The target is a nucleotidyltransferase domain-containing protein from Chloroflexota, and the sequence shown may be just one domain of it.

Target sequence: MSAAQKQGVSADTLNKIVEKLVALASPSKIILFGSNARGEATPRSDLDILVIERELTTQHAEALRLGRALRHFMLPIDLVVVSETQFNRYRQVPGTVYYNSQKEGRVLYAQ

Its binding site combines helix and strand. The helical part presents Gln5, Ala11, Leu14, Asn15, Val18, Glu19 and Val22. The strands supply Lys29 and the stretch from Arg106 to Ala110, while Ser2 and Gln111 lie in loops.

The binder is a nanobody of 113 residues, numbered sequentially along the chain rather than by an antibody convention.

Starting sequence: QVQLVESGGGLVQPGRSLRLSCAASGYTLSNSAVAWYRQAPGKQRELVASIYYGDNTEYADSVKGRFTISRDNGKNTVYLQMNSLKPEDTAVYYCNVEVIDYWGQGTQVTVSS

A model of the two together, with the target as the first chain:
Amino acid sequence: MSAAQKQGVSADTLNKIVEKLVALASPSKIILFGSNARGEATPRSDLDILVIERELTTQHAEALRLGRALRHFMLPIDLVVVSETQFNRYRQVPGTVYYNSQKEGRVLYAQ
Amino acid sequence: QVQLVESGGGLVQPGRSLRLSCAASGYTLSNSAVAWYRQAPGKQRELVASIYYGDNTEYADSVKGRFTISRDNGKNTVYLQMNSLKPEDTAVYYCNVEVIDYWGQGTQVTVSS
Repeated sequence: MSAAQKQGVSADTLNKIVEKLVALASPSKIILFGSNARGEATPRSDLDILVIERELTTQHAEALRLGRALRHFMLPIDLVVVSETQFNRYRQVPGTVYYNSQKEGRVLYAQ
Repeated sequence: QVQLVESGGGLVQPGRSLRLSCAASGYTLSNSAVAWYRQAPGKQRELVASIYYGDNTEYADSVKGRFTISRDNGKNTVYLQMNSLKPEDTAVYYCNVEVIDYWGQGTQVTVSS
């Protein structure tokens, strides 16, 4: 039994999600954060994923586009999509998702 | 059952090289993010090098140009080639498969004259 199975999401499923996001967004980085990254996830926990893109015009629209594409996984995926500029600006600000993902997140992809 | 076994550590003089291996069984490493971390006595574990989907790599600033992470899918093994070793590189080195948050037992590297 893998750690990912205890968290309700298999390693194979996470790898497929990464592959899909890479194909759709060519992100500079994908970070797993939240309870799954801390090893504290339950089967009811959201799968918290930060997608960092080099350039991003409309954060909300991109998050919706990627979220729709991941719907077929049938998982409660919580996507946060940001530009590199925004991530770099706020990664040192305590209390933000950017700061917390850098401290406790697990980097699943980088370009 | 997943197993990760690190090997290749040892005692070496400064300026020498070592190659660490992280061999997996029960899990296929070829598409997964795999990272080497190290922990020196009294210090927090720190990221050294990572290899990702598509074989993209990243390195800590302290090891850039000296260490190389690579993957041999035929042997289901990830390597860390460590050149120009310094006493500051002394630590226990661990490999980690990020998607399953699974750690090997570690292998000791000691760089000392």

All structures and binding outcomes here come from computation, and none has been measured. Each variant is compared with the parent, the best design up to that point, and substitutions are always in the nanobody.

What happens with Tyr27→Phe and Asn56→Asp? In CDR1, Tyr27 rests on the target's Ala11 and hydrogen-bonds to Asn15, while Asn56 in CDR2 bonds to the target's Tyr109 and the backbone of Ala110. The pair is expected to reduce affinity sharply, and no reliable complex emerges. Phenylalanine lacks the hydroxyl and aspartate cannot donate a side-chain hydrogen bond, so either could be responsible.

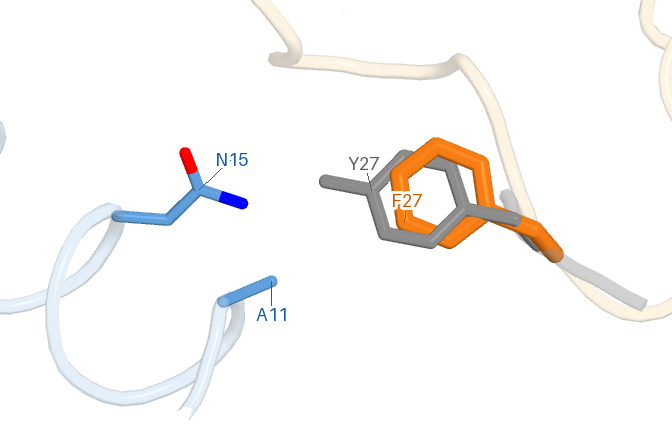
Tyr27→Phe is overlaid on the parent's pose near Ala11 and Asn15, with the old side chain gray, the new one orange and target residues blue. The close-ups each come from a single predicted structure, whose polar contacts are dashed; the description keeps to bonds found in a majority of the models.

How do Ala33→Tyr and Glu98→Leu fare? Ala33 in CDR1 touches the target's Leu108, and Glu98 in CDR3 makes a backbone hydrogen bond to its Arg106. The calculation strongly disfavors them and cannot place the nanobody with confidence. A tyrosine may not fit where a methyl group sat, though the two effects cannot be separated.

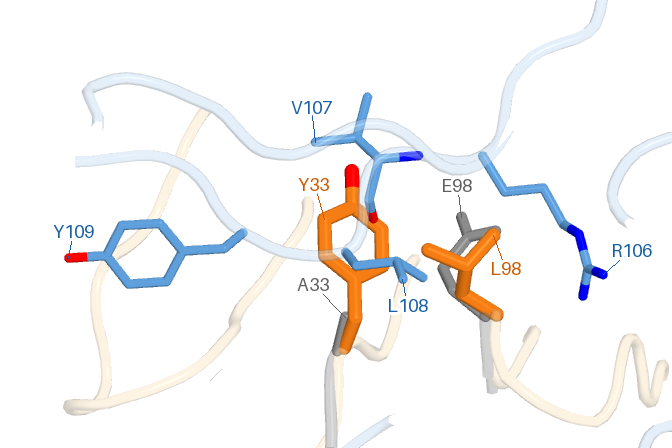
Ala33→Tyr and Glu98→Leu are overlaid on the parent's pose beside target residues Arg106 to Tyr109.

What of Asn31→Val, at a CDR1 residue that only grazes the target's Asn15? This variant underperforms badly in silico, leaving its binding position uncertain. So faint a contact does not explain the loss; perhaps the loop needs a polar residue here.

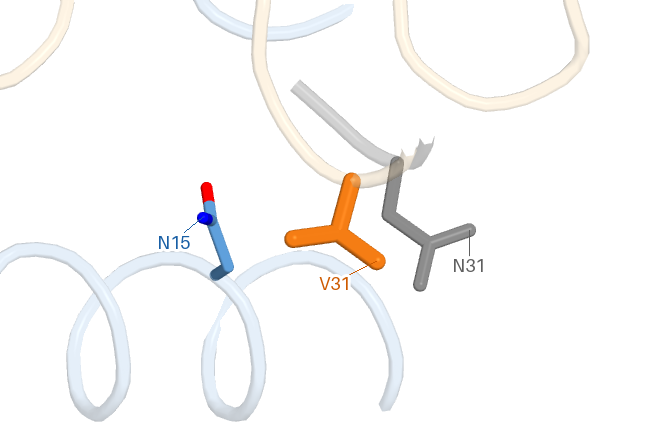
Asn31→Val is shown with the target's Asn15.

What do Tyr52→Arg and Asp101→Phe do? Tyr52 in CDR2 lies along the target strand from Val107 to Ala110, and Asp101 in CDR3 leans on its Arg106. The combination is computed to be highly unfavorable, with no dependable pose. It puts a flexible, charged chain on a largely nonpolar patch and removes an acid beside an arginine, and both could be costly.

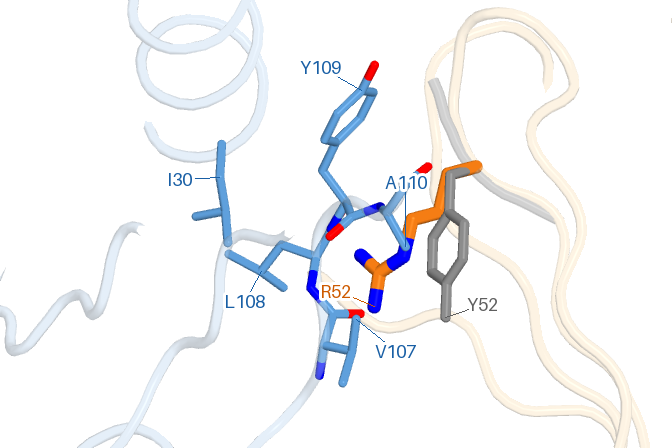
Tyr52→Arg is overlaid on the parent's pose near the target's Ile30 and Val107 to Ala110.

And Tyr52→Gly alone, at the same position over the target strand? Affinity is expected to fall steeply, and again the nanobody finds no clear placement. This loss belongs to one position, probably because glycine leaves bare the four target residues that the ring covered.

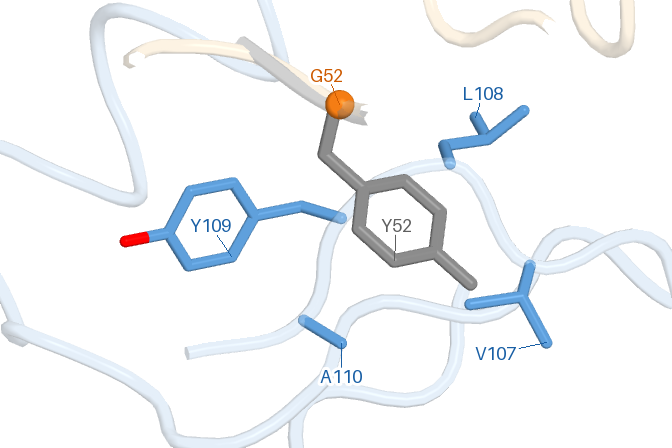
Tyr52→Gly is overlaid on the parent's pose against target residues Val107 to Ala110.

What comes of Ile100→Leu, where CDR3 meets the target's Ala11? The substitution is expected to enhance affinity, and this variant becomes the parent. Leu100 still sits on Ala11, so the contacts offer no explanation. Leucine branches farther from the backbone than isoleucine does, which may give a more comfortable fit.

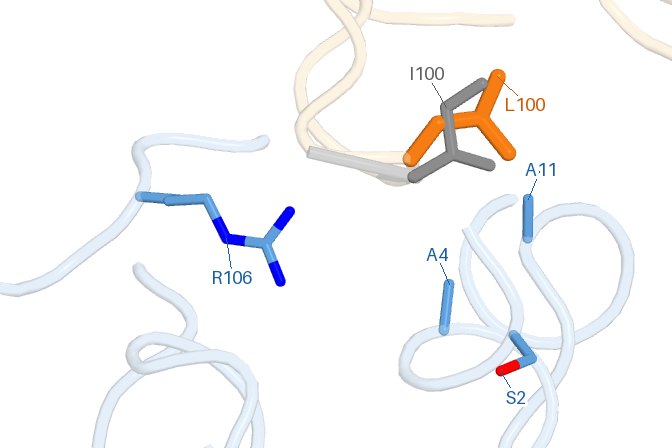
Ile100→Leu is shown among the target's Ser2, Ala4, Ala11 and Arg106.

How does the new parent take Tyr53→Phe and Glu98→Gln? Tyr53 in CDR2 nestles against the target's Glu19, Val22 and Tyr109, and Glu98 has its backbone bond to Arg106. Predicted affinity is essentially unchanged, so the parent stays. Phe53 keeps all three neighbors and Gln98 keeps the bond, suggesting that neither the hydroxyl at 53 nor the charge at 98 matters much.

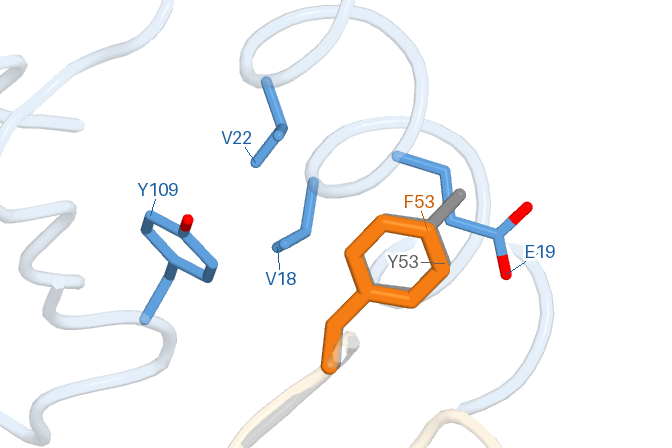
Tyr53→Phe is shown with the target's Val18, Glu19, Val22 and Tyr109.

Where do Tyr52→Val and Tyr53→Lys lead, given that one ring covers the target's Val107 to Ala110 and the other reaches Glu19, Val22 and Tyr109? They are heavily disfavored by the calculation, which yields no trustworthy complex. Lysine could in principle pair with Glu19, but neither replacement offers the broad, flat surface of a ring.

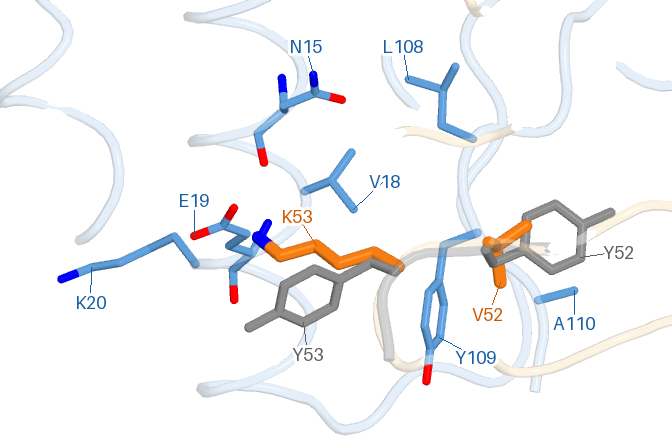
Tyr52→Val and Tyr53→Lys are overlaid on the parent's pose near the target's Asn15, Val18, Glu19 and Leu108 to Ala110.

What about Glu98→Val and Tyr102→Leu in CDR3? Glu98 holds the target's Arg106 through the backbone, while Tyr102 has no lasting contact with the target. This variant outperforms the parent in silico, and both substitutions are carried forward. Val98 keeps the bond and also packs against Arg106, and the nanobody's Val99 adds its own backbone bond to that residue. Leu102 stays clear of the target. Elsewhere, the nanobody's Asn31 loses a hydrogen bond to Glu19, and its Ala33 leaves Leu108. Valine favors an extended backbone and may settle well along the arginine, but an indirect contribution from Leu102 remains possible.

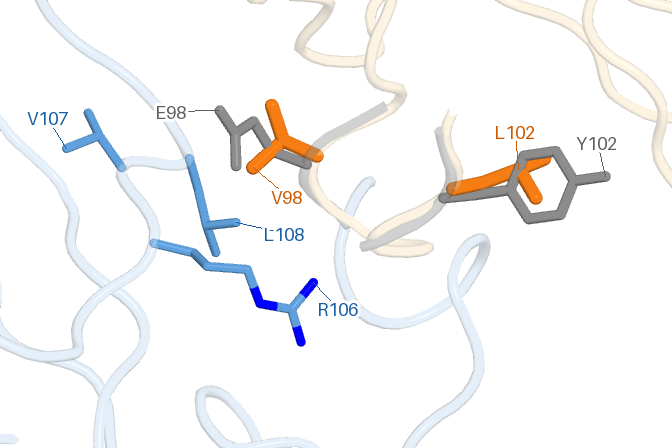
Glu98→Val and Tyr102→Leu are shown with the target's Arg106, Val107 and Leu108.

What follows from Ser32→Thr and Asn56→Thr? Ser32 in CDR1 hydrogen-bonds to the target's Asn15, and Asn56 bonds to Tyr109 and the Ala110 backbone while now also touching Gln111. The pair is computed to be favorable and gives the next parent. Thr32 preserves the Asn15 bond, and Thr56 retains Ala110 and Gln111 but gives up the bond to Tyr109. The nanobody's Glu58 gains a salt bridge to the target's Lys29, while Val99 and Asp101 lose their respective bond and packing with Arg106. The threonines may steady their loops, and the salt bridge may help, but neither substitution can claim the gain alone.

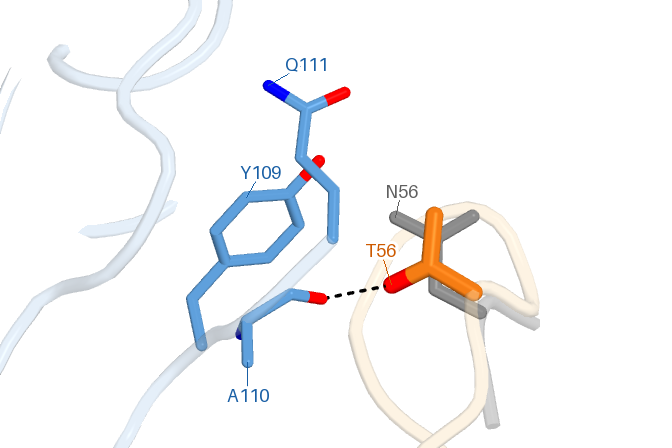
Asn56→Thr is shown beside the target's Tyr109, Ala110 and Gln111.

How do Thr56→Gly and Leu100→Val compare, when Thr56 engages the target's Ala110 and Gln111 and Leu100 covers Ala11? A large drop in affinity is expected. Gly56 merely brushes Ala110, whereas Val100 still reaches Ala11. The nanobody's Val99 slips off Asn15, though it regains its Arg106 bond and Ala33 returns to Leu108. Those recoveries apparently cannot make up for the missing hydroxyl at 56 and the shorter side chain at 100.

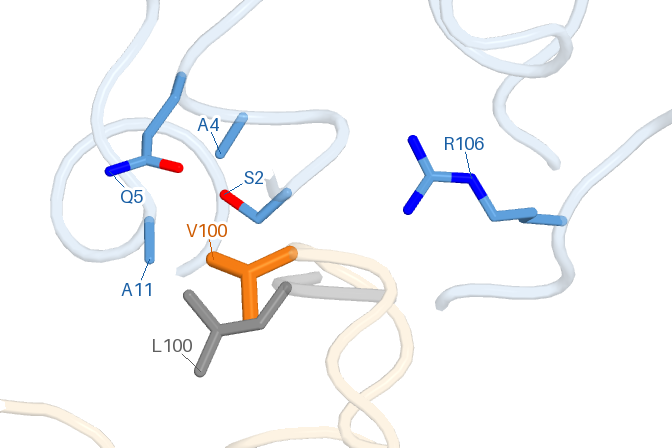
Leu100→Val is shown among the target's Ser2, Ala4, Gln5, Ala11 and Arg106.

What is the effect of Tyr27→Leu and Tyr53→Asn? The first tyrosine meets the target's Ala11 and Asn15, and the second its Glu19, Val22 and Tyr109. The variant underperforms by a wide margin in silico. Leu27 makes no sustained contact, and Asn53 only skims Glu19 and Tyr109. The nanobody's Ala33 and Val99 recover the same two contacts as before, but the smaller side chains seem unable to reach the surface that the rings covered.

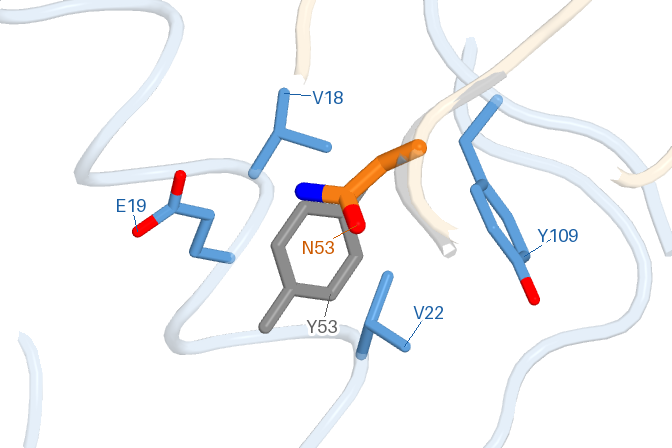
Tyr53→Asn is shown with the target's Val18, Glu19, Val22 and Tyr109.

What should we make of Glu58→Leu and Leu100→Asn? Glu58 in CDR2 pairs with the target's Lys29, and Leu100 lies on Ala11. The calculation disfavors this pair severely and settles on no firm pose. Leucine cannot form the salt bridge, and asparagine brings a polar amide to a nonpolar contact, so there are two plausible causes.

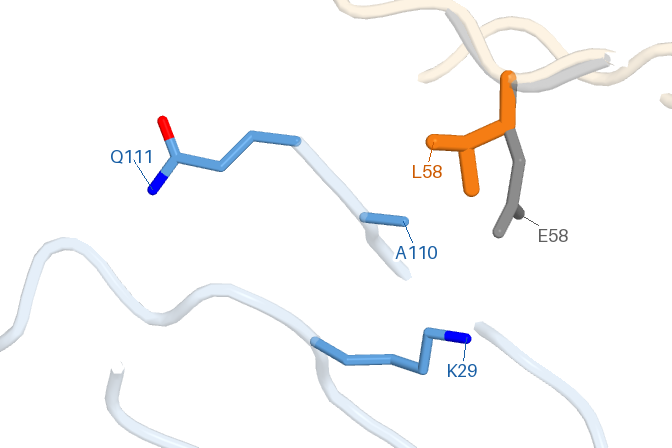
Glu58→Leu is overlaid on the parent's pose near the target's Lys29, Ala110 and Gln111.

How does CDR3 respond to Val99→Tyr and Leu100→Phe? Val99 sits against the target's Ala11, Leu14 and Asn15, with Leu100 next door on Ala11. The result is computed to be very unfavorable. Yet Tyr99 keeps those neighbors, reaches Leu108 and hydrogen-bonds to Asn15, and Phe100 adds Gln5. Only the packing of the nanobody's Val98 on Arg106 is lost. More contacts need not mean a better fit, and the two rings may crowd the loop against the helix.

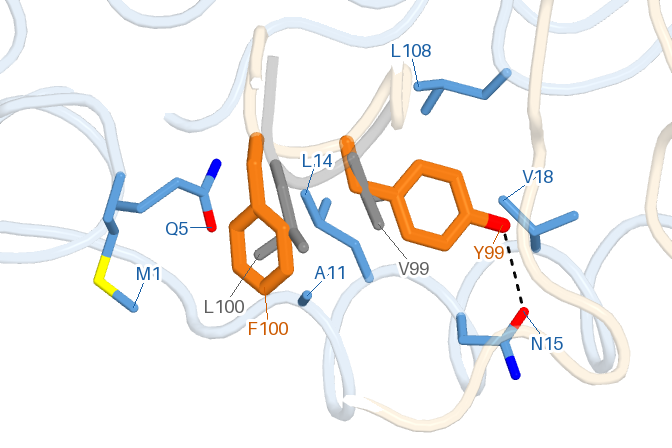
Val99→Tyr and Leu100→Phe are shown with target residues including Gln5, Ala11, Leu14, Asn15 and Leu108.

What do we get from Thr32→Ser and Tyr52→Phe? Thr32 bonds to the target's Asn15, and Tyr52 spans Val107 to Ala110. These are expected to reduce affinity greatly, and no convincing complex forms. Since earlier parents docked with serine at 32, suspicion falls on the missing hydroxyl at 52. The pair does not isolate it, however, and the tyrosine's packing contacts do not show why it should matter.

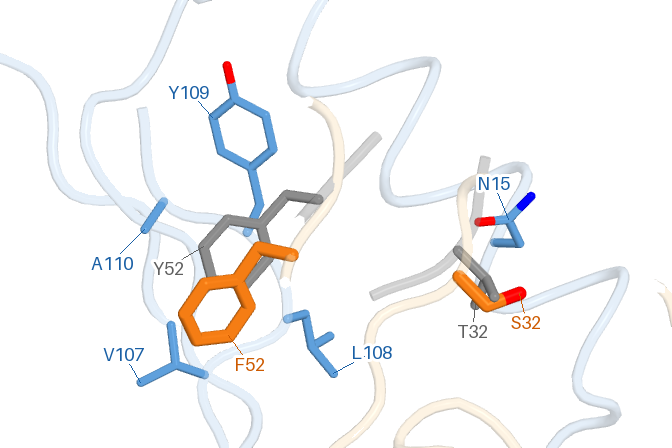
Tyr52→Phe and Thr32→Ser are shown with the target's Asn15 and Val107 to Ala110.

What happens when Tyr53→Phe, at the target's Glu19, Val22 and Tyr109, is combined with Leu100→Phe at its Ala11? The variant underperforms in silico. Phe53 holds the same contacts, Phe100 touches Ser2 as well as Ala11, and the nanobody's Val99 loses its packing on Asn15. Phe53 appeared earlier in a neutral variant, so the bulk at 100 is the likelier cause.

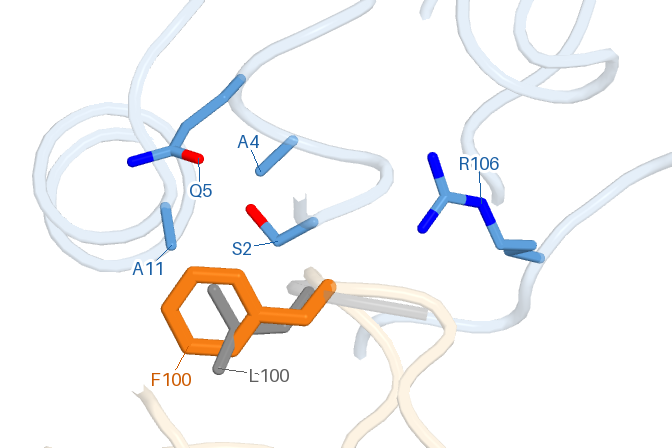
Leu100→Phe is shown among the target's Ser2, Ala4, Gln5, Ala11 and Arg106.

How does Asn31→Thr do, at the residue that lightly touches the target's Asn15? The calculation shows no real preference, and the parent is retained. Thr31 makes an equally faint contact, now with Glu19. Threonine is shaped much like valine, so its acceptance hints that polarity matters here, although valine was tried in a different parent.

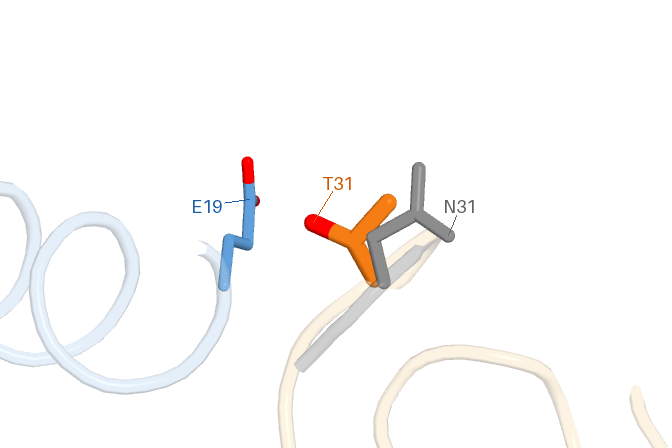
Asn31→Thr is shown with the target's Glu19.

What about Tyr52→Trp and Thr56→Pro, where Tyr52 covers the target strand and Thr56 meets the Ala110 backbone and Gln111? They are computed to be strongly unfavorable, with the nanobody's position unresolved. Tryptophan may be too wide for this spot, while proline removes the hydroxyl and constrains the CDR2 backbone.

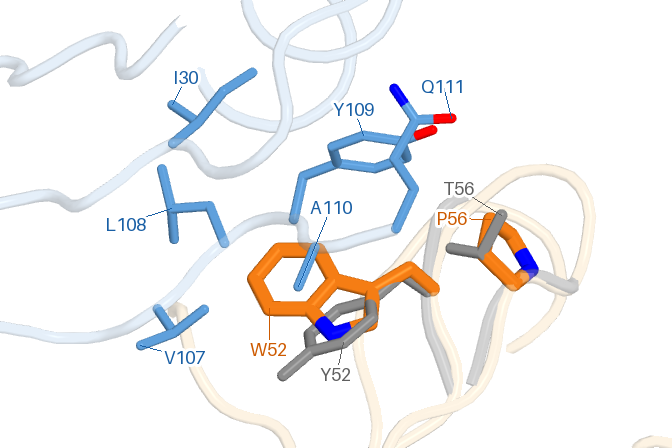
Tyr52→Trp and Thr56→Pro are overlaid on the parent's pose near the target's Ile30 and Val107 to Gln111.

And how do Thr56→Gly and Asp101→Asn fare? Thr56 holds the target's Ala110 and Gln111, while Asp101 now scarcely reaches Arg106. The pair is expected to reduce affinity. Asn101 packs against Arg106, but Gly56 again keeps only a trace of contact with Ala110. Both variants carrying Gly56 fall behind, which points to a role for the threonine's hydrogen bond and packing, though neither tests it alone.

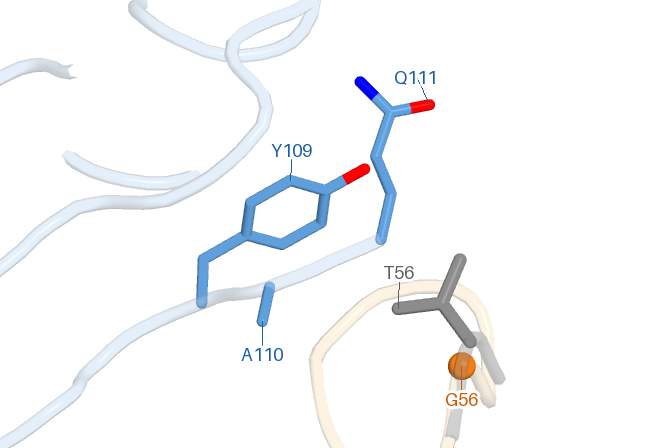
Thr56→Gly is shown beside the target's Tyr109, Ala110 and Gln111.

The best design overall carries Ser32→Thr, Asn56→Thr, Glu98→Val, Ile100→Leu and Tyr102→Leu. It far outperforms the starting nanobody in silico, and its interface is predicted with confidence.

Final sequence: QVQLVESGGGLVQPGRSLRLSCAASGYTLSNTAVAWYRQAPGKQRELVASIYYGDTTEYADSVKGRFTISRDNGKNTVYLQMNSLKPEDTAVYYCNVVVLDLWGQGTQVTVSS

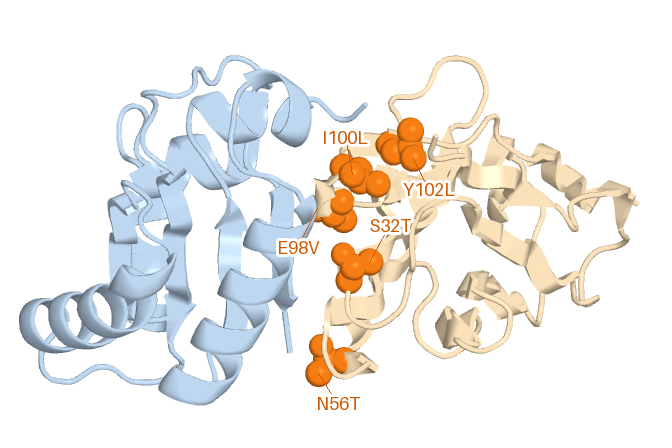
The final complex is shown with the target pale blue, the nanobody pale orange and the side chains that differ from the start as orange spheres.

What, then, does this target want from a binder? Along its strand from Val107 to Ala110, the predictions favor tyrosine at nanobody position 52, since every variant that replaces it falls far behind. They favor an aromatic ring at 53, tyrosine or apparently phenylalanine, against the target's Glu19, Val22 and Tyr109. Nearby, the preferred design uses Thr56 to bond to the target's Ala110 backbone and Glu58 to pair with its Lys29.

On the target helix, the predictions favor Tyr27 and Thr32 as hydrogen-bond partners for Asn15, with a polar residue at 31. From CDR3 they favor moderate aliphatic side chains: Val98 along the target's Arg106, Val99 against Ala11, Leu14 and Asn15, and Leu100 on Ala11. Leu102 accompanies them without a steady contact.

The predictions argue against removing the tyrosines at 27 and 52 or the ring at 53, against glycine or proline at 56, and against bulky rings at 33, 99 and 100, with the caution that most of these substitutions are seen only in pairs. Throughout, they favor side chains of fitting size and polarity over those that simply touch more of the target.